# Mutating an antibody Fv against ElaA

Target, the protein ElaA: MTLSWTCKKFNDLSLTELYELLQLRSEVFVVEQACAFQDIDGQDMAAYHLLGHTPDGKLAAYARLFDAGIAYEEVSIGRVIVAPKFRRFGLGQELMRQAIAHCEQYFAPQPIKIGAQQYLERFYSSFGFVQCGDMYLEDGIPHIPMRRS

Starting Fv, numbered sequentially along each chain: VH: EVQLQESGPSLVKPSQTLSLTCSVTGDSITRYLLSWIRKFPGNKLEYMGYIDFNGNIDYHPSLKSRISITRDTSKNQYYLQLNSVTTEDTATYYCARANLRYWGQGTSVTVSS VL: DIVLTQSPATLSVTPGDSVSLSCRASQSVWIFLHWYQQKSHESPRLLIKYVKKLLSGIPSRFSGSGSGTDFTLSINSVETEDFGMYFCQQDFSDPYTFGGGTKLEIK

In silico complex, binder last:
Amino acid sequence: MTLSWTCKKFNDLSLTELYELLQLRSEVFVVEQACAFQDIDGQDMAAYHLLGHTPDGKLAAYARLFDAGIAYEEVSIGRVIVAPKFRRFGLGQELMRQAIAHCEQYFAPQPIKIGAQQYLERFYSSFGFVQCGDMYLEDGIPHIPMRRS
Amino acid sequence: EVQLQESGPSLVKPSQTLSLTCSVTGDSITRYLLSWIRKFPGNKLEYMGYIDFNGNIDYHPSLKSRISITRDTSKNQYYLQLNSVTTEDTATYYCARANLRYWGQGTSVTVSS
Amino acid sequence: DIVLTQSPATLSVTPGDSVSLSCRASQSVWIFLHWYQQKSHESPRLLIKYVKKLLSGIPSRFSGSGSGTDFTLSINSVETEDFGMYFCQQDFSDPYTFGGGTKLEIK
């Protein structure tokens, strides 16, 4: 399955694009994870939003990208999602390749820091991320900070 | 070290097509978003558009009918074409990468009969 | 289009003076306001991103401040290599736009 990739600053999103990405984040991080937290955290206006659409226009993949000095001292990738309906197509690897490539093209090559859910450590390690701090709980879910040089 | 260098004619006649090249050394262009910017006499800067590493293009709306940004990955070059030029297109033209973080040296173009 | 108005157009100072350069946006650009320097016969150089983030290799005498529509580039104790043009630039909304520039020149 080949996705169509777009990456837009907050103000360049259409209302429909904004609604759909927030709906997907709510579905995954709040409903599916059964975790009541404020996913819409006031940082979306300072971010680039990476969207992966299917050929028939369904939002299948998403990530939120920050330049250095906004979320972390480093460049950051967060809110990494493959929509539940599309998880059987290997899209998580393509999403991460695209996120890293977009960070490099917009922000120049720089270190990238993520707050990874701990069970995904091997997945992120395959892209060159290395744990850079102790495990912590975020809304009751184990996370580890990881950095890609 | 990655470097950008603009090249092309310094003089173009009105109604002709301006064609410029941005040559990249030190890395493959398949990893870059490349933008074109111009500086008019009087120090006014204008963003013209970009091409990203996937080949997606965005143009400034005022130029959309006459501008073309392309690339040739085998030559490690980006290209700007601006059709139907007038004297108001006289400017120094720059290529820049990483969302205007790094700029080439610029090339001056005069549109005159 | 978002218009960026820079003032003053020209600022004449003696090395050692401290100066402030103004950039005003016609509508809010949030944090998406950046500062460039361009010296004679050189290409623009990015000094500051996102209002106040100083780029690596830029002297600490440069700083940025402001929010929303009103922004300032400050140079504490101007040095002789600082003379040239300064531009603000926004990338909050397409099309990206630049200010008209402030020329910093020796008195």

All structures and changes in binding here come from computation, not measurement.

## VH F53Y + VH Y102A + VL K53F

Is predicted binding preserved, improved or reduced by these mutations?

Result: Reduced, so the starting design remains the incumbent.

VH Phe53 packs against the target's His102 and Gln105, and tyrosine adds hydrogen bonds to Gln98 and His102. However, VH Ala102 loses a faint contact with target Ala108, and VL Phe53 gives up Ala68. Extra hydrogen bonds don't guarantee a better design.

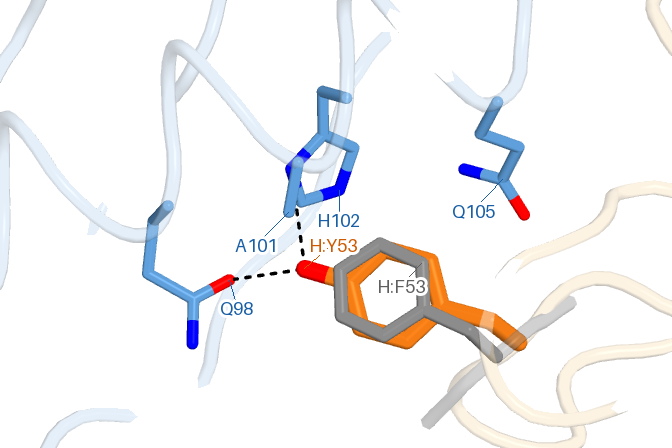
VH F53Y beside Gln98, Ala101, His102 and Gln105, with the old side chain gray, the new one orange and target residues blue. Each close-up shows one of several predicted models, with close polar atoms joined by dashes; a bond that most other predictions lack is treated as absent in the text.

## VH A98N

Is this mutant predicted to improve on the incumbent?

Result: Yes, and it becomes the new incumbent.

Alanine at this CDR-H3 position only grazes the target. Asparagine hydrogen-bonds to the backbone of target Glu104 and Gln105 and packs against Gln105 and Ala108. Its amide probably satisfies exposed backbone groups at the helix end, which a methyl cannot do.

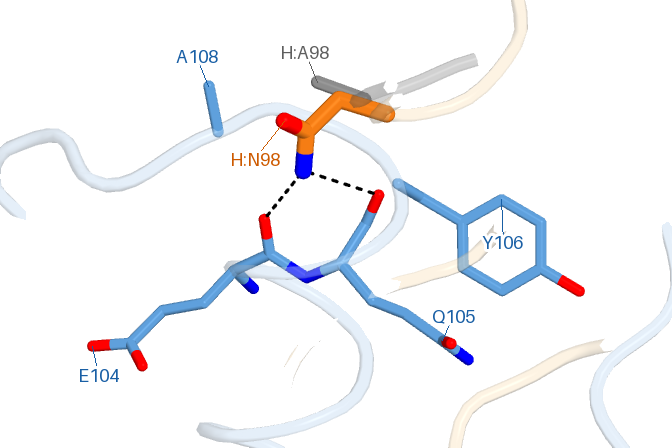
VH A98N with target Glu104, Gln105, Tyr106 and Ala108.

## VH Y32F + VH F53I + VL F32N

In what direction, if any, do these mutations move predicted binding?

Result: Upward, and all three are kept.

VH Ile53 retains packing on target Ala101 and Gln105 but leaves His102, while VH position 32 still just brushes Gln105. VL Asn32 gives up phenylalanine's packing on target Lys9 and Ala46. Contacts mostly shrink, so they don't explain the gain.

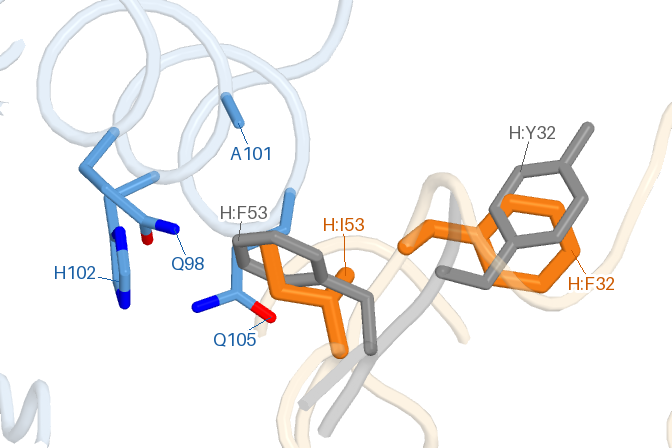
VH F53I and VH Y32F near target Gln98, Ala101, His102 and Gln105.

## VH L33H + VH N54D + VL S93R

What's the predicted binding verdict on this mutant?

Result: Favorable, so it takes over as incumbent.

In CDR-H2, Asp54 keeps asparagine's hydrogen bond to target His102 and adds packing on Trp5. VH His33 covers target Gln105 and Tyr106 as leucine did. VL Arg93 loses serine's hydrogen bond to target Asn11, but the backbone of VL Phe92 gains one. The added contacts may help, though no mutation is isolated.

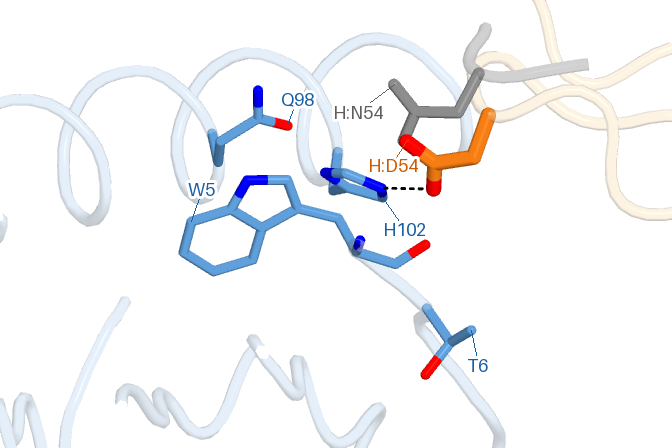
VH N54D with target Trp5, Thr6, Gln98 and His102.

## VL V29I + VL K49R + VL D94T

Would this mutant hurt the modelled grip on ElaA?

Result: No, it improves it, and all three mutations stay.

VL Asp94 sits near the target's Asp12, a pairing of like charges that threonine replaces with hydrogen bonds. In the framework, VL Arg49 makes a salt bridge to target Asp67, which lysine hardly reached. VL position 29 stays out of contact. Better charge matching is a plausible explanation.

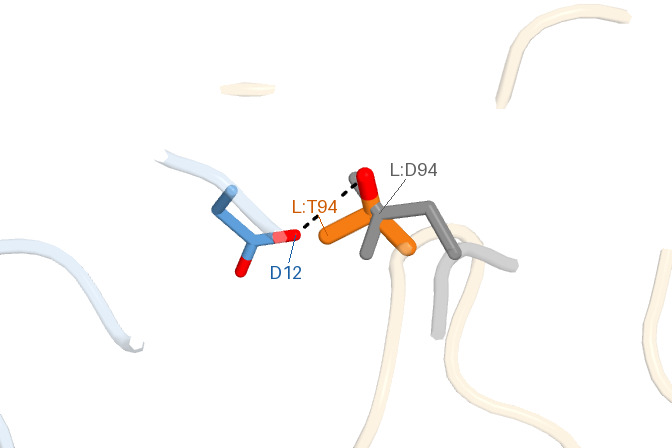
VL D94T beside target Asp12.

## VH H33L

Does restoring leucine preserve, improve or reduce predicted binding?

Result: Binding is roughly preserved, and the incumbent keeps histidine.

Both residues pack on target Gln105 and Tyr106. With leucine, a backbone hydrogen bond to Gln105 appears, while VL Thr94 loses one to Asp12. This CDR-H1 position seems to accept either side chain.

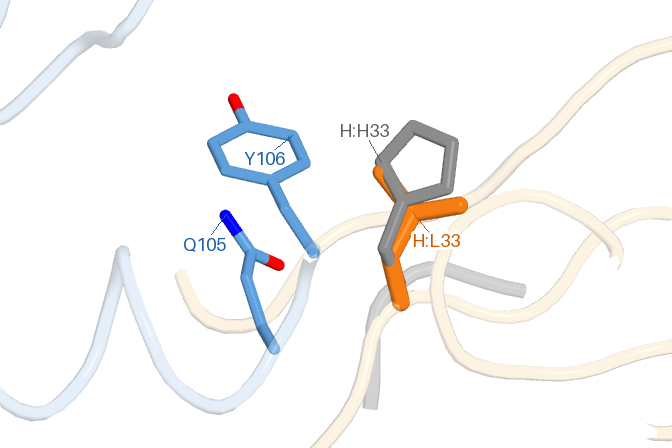
VH H33L against target Gln105 and Tyr106.

## VH R31T + VH F32K + VL R93L

Is this combination expected to beat the incumbent?

Result: No, it is a large step backward.

VL Leu93 cannot make arginine's side-chain hydrogen bond to target Asn11. VH Thr31 loses a faint contact with target Glu104, while VH Lys32 gains a backbone bond to Gln105. Elsewhere, VH Arg101 loses its salt bridge to target Asp67 and its packing on Phe107, suggesting wider disruption.

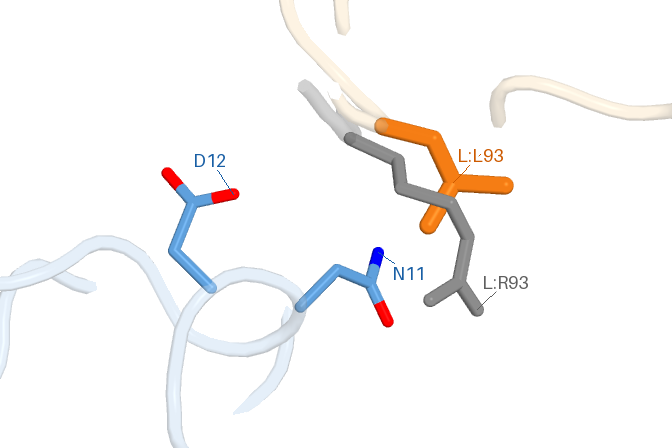
VL R93L near target Asn11 and Asp12.

## VH I57T + VL V51I + VL L55M

Which way, if any, does computed binding move?

Result: Upward, making this mutant the incumbent.

None of these positions steadily contacts ElaA, before or after. Yet hydrogen bonds appear from VH His33 to target Gln105, VL Tyr50 to Asp67 and VL Asp91 to Lys9, while VL Thr94 loses one to Asp12. Any benefit is presumably indirect, perhaps through loop positioning.

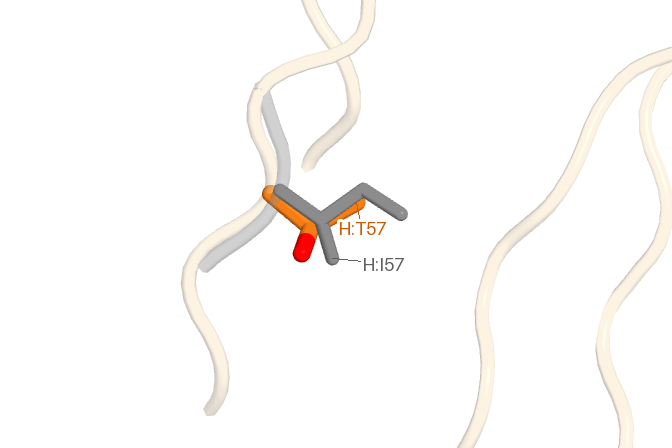
VH I57T, with no target residue close enough to draw.

## VH I53S

What's the verdict on serine here?

Result: Strongly unfavorable, with much weaker predicted binding.

In the incumbent, VH Ile53 packs on target Ala101, His102 and Gln105. Serine gains a hydrogen bond to Gln105 but loses all that packing, and VH Asn56 loses its bond to the backbone of target Trp5. This helix face appears to need nonpolar bulk.

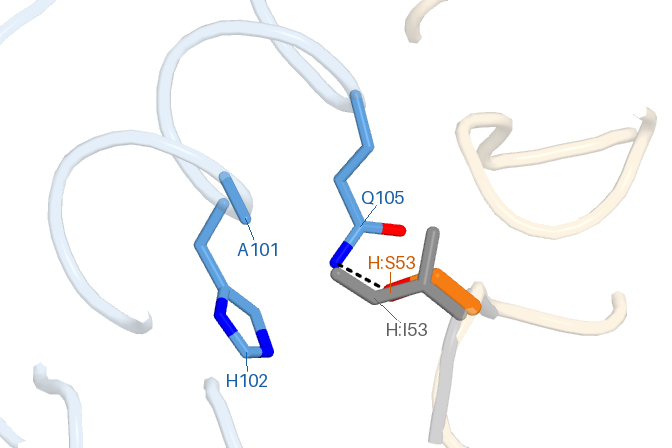
VH I53S facing target Ala101, His102 and Gln105.

## VH D54H + VH Y102F + VL Y50W

Would these mutations weaken predicted binding?

Result: Yes, substantially.

VL Trp50 reproduces tyrosine's contacts with target Asp67 and Ile70, and VH position 102 still grazes Ala108. VH His54 keeps its contacts and adds a bond to the target's Trp5 backbone, but VH Asn56 loses its own, and VH Ile53 leaves Ala101. Larger rings may displace neighbors, though these modest changes hardly explain the drop.

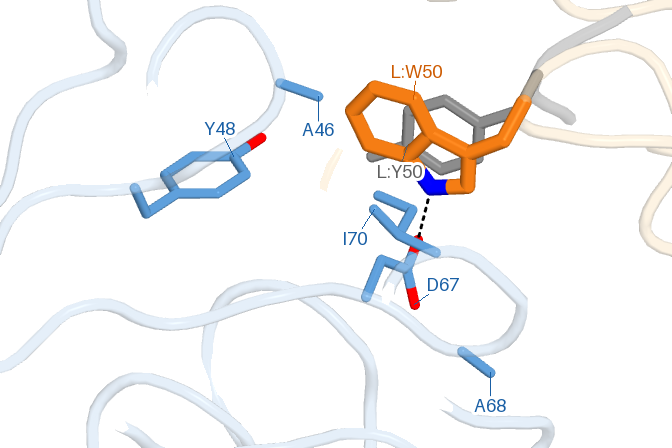
VL Y50W with target Ala46, Tyr48, Asp67, Ala68 and Ile70.

## VH R31K + VH R101Y + VL D91S

Is modelled binding preserved, improved or reduced in this mutant?

Result: Reduced, so the incumbent stands.

Each mutation removes a salt bridge: VH Arg31 to target Glu104, VH Arg101 to Asp67, and VL Asp91 to Lys9. Lysine keeps the charge but scarcely touches Glu104, while tyrosine and serine offer only neutral hydrogen bonds. The lost charge pairs probably contribute.

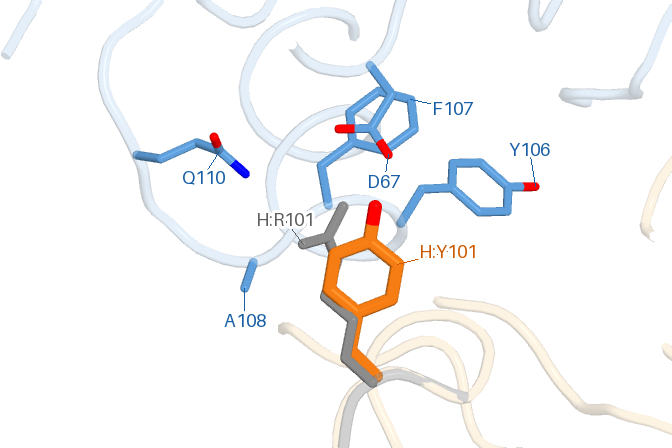
VH R101Y with target Asp67, Tyr106, Phe107, Ala108 and Gln110.

## VH I53L + VH D54L + VL Y50A

Does the prediction put this mutant ahead of the incumbent?

Result: No, it falls far behind.

VH Leu53 keeps isoleucine's contacts. VH Leu54 packs on target Trp5 and His102 but cannot supply aspartate's hydrogen bond. VL Ala50 loses hold of target Asp67 and Ile70 entirely. The latter two mutations are the likelier causes.

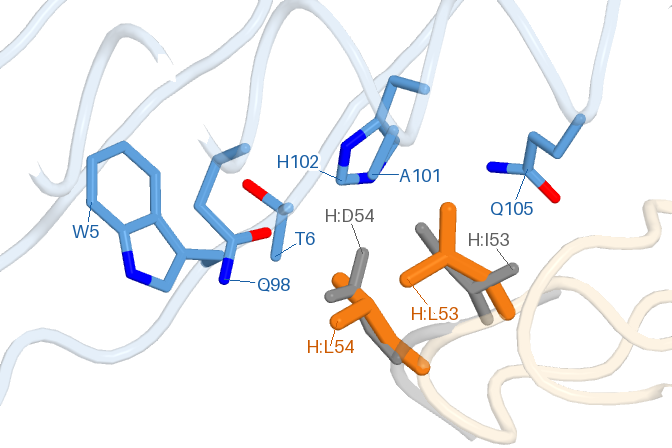
VH I53L and VH D54L near target Trp5, Gln98, Ala101, His102 and Gln105.

## VH D52N + VL Y50R + VL F92Y

In what direction, if any, would binding be expected to shift?

Result: Downward, leaving the incumbent in place.

VH Asn52 gains a hydrogen bond to target Tyr106, and VL Arg50 bridges to Asp67 and bonds to the Ala68 backbone. VL Tyr92 loses packing on target Met45. That loss may matter, as may crowding a third arginine around Asp67.

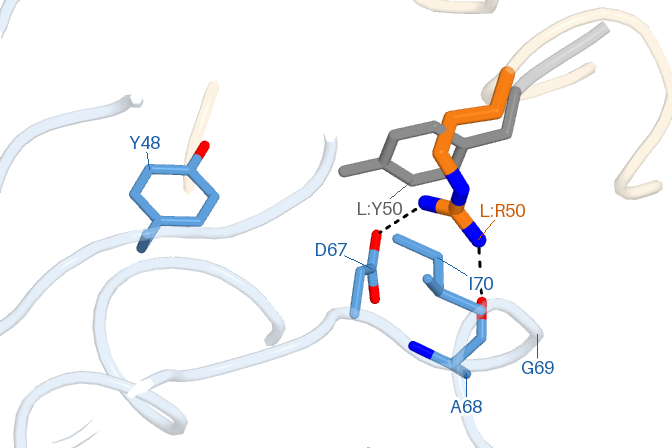
VL Y50R with target Tyr48, Asp67, Ala68, Gly69 and Ile70.

## VH F32H + VH N98I + VL T94G

What verdict does the prediction give this trio?

Result: Unfavorable, with much weaker binding.

VH Ile98 packs on target Phe107 and Ala108 but forfeits asparagine's bonds to the Glu104 and Gln105 backbone. VH Arg101 also loses its salt bridge. VH His32 gains packing on target Gln105, and VL position 94 still only brushes Asp12. The result fits a need for asparagine's amide, without isolating it.

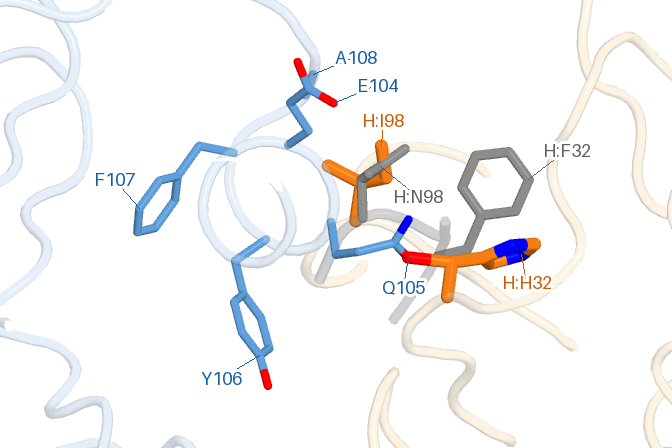
VH N98I and VH F32H beside target Glu104 through Ala108.

## VH I53H + VH R101F + VL F92V

Would this mutant hurt the predicted grip?

Result: Yes, severely.

No reliable bound structure emerges, so the new contacts are unknown. The replaced residues serve three patches: VH Ile53 on the target helix, VH Arg101 at Asp67, and VL Phe92 on Asn11 and Met45. Altering them together may leave too little anchorage.

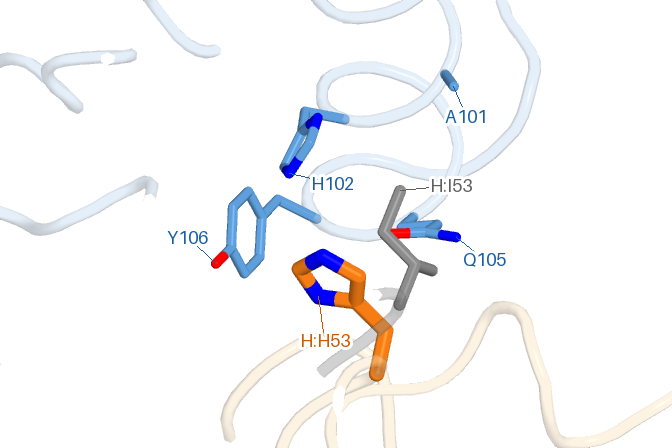
VH I53H near target Ala101, His102, Gln105 and Tyr106.

## VH R101Y

Is predicted binding preserved, improved or reduced by this mutation alone?

Result: Greatly reduced, so the incumbent stays.

Tyrosine packs on target Phe107 and hydrogen-bonds to Asp67, but loses arginine's salt bridge and its bond to the Tyr106 backbone. VL Tyr50 also releases Asp67. Arginine's charge and multiple donors seem central. The contacts don't settle why the earlier triple containing this mutation suffers less.

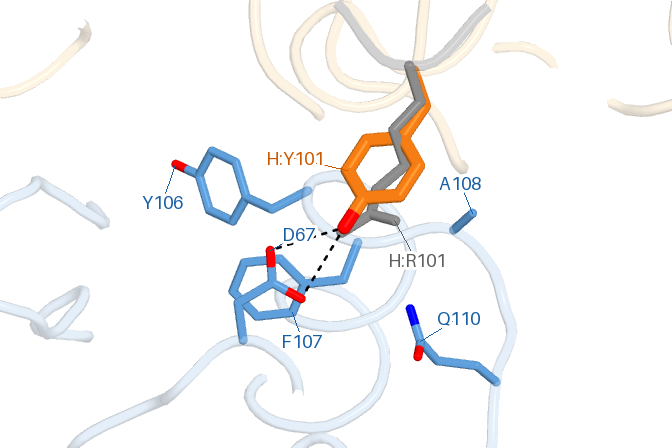
VH R101Y with target Asp67, Tyr106, Phe107, Ala108 and Gln110.

## What ElaA wants from a binder

The best design is the incumbent established by VH I57T + VL V51I + VL L55M. It has a confidently modelled interface and is predicted to bind far better than the start.

Final sequence: VH: EVQLQESGPSLVKPSQTLSLTCSVTGDSITRFHLSWIRKFPGNKLEYMGYIDIDGNTDYHPSLKSRISITRDTSKNQYYLQLNSVTTEDTATYYCARNNLRYWGQGTSVTVSS VL: DIVLTQSPATLSVTPGDSVSLSCRASQSIWINLHWYQQKSHESPRLLIRYIKKLMSGIPSRFSGSGSGTDFTLSINSVETEDFGMYFCQQDFRTPYTFGGGTKLEIK

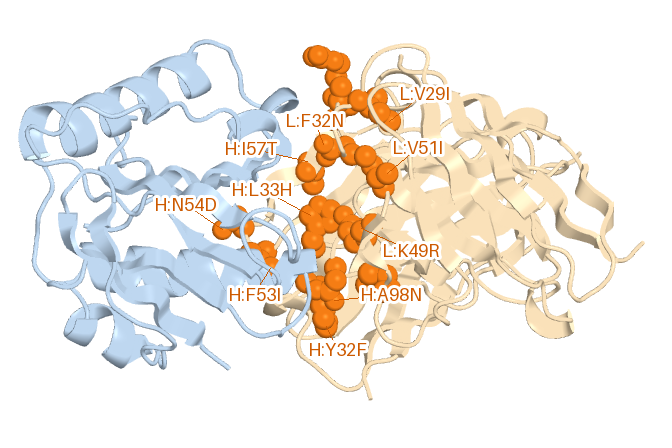
The final complex, with ElaA pale blue, the Fv pale orange and side chains that differ from the start as orange spheres.

Single mutations give the clearest lessons. The predictions favor nonpolar bulk at VH 53 against target Ala101, His102 and Gln105, asparagine at VH 98 for the backbone at that helix's end, and arginine at VH 101 for Asp67. Histidine or leucine serves at VH 33.

Less certainly, combined mutants favor VL Arg49 and Tyr50 around target Asp67, VH Arg31 opposite Glu104, VH Asp54 by Trp5 and His102, VL Asp91 opposite Lys9, and VL Phe92 on Asn11 and Met45.

The predictions argue against placing an acid beside target Asp12, trading salt bridges for neutral contacts, or giving up helix packing for one more hydrogen bond.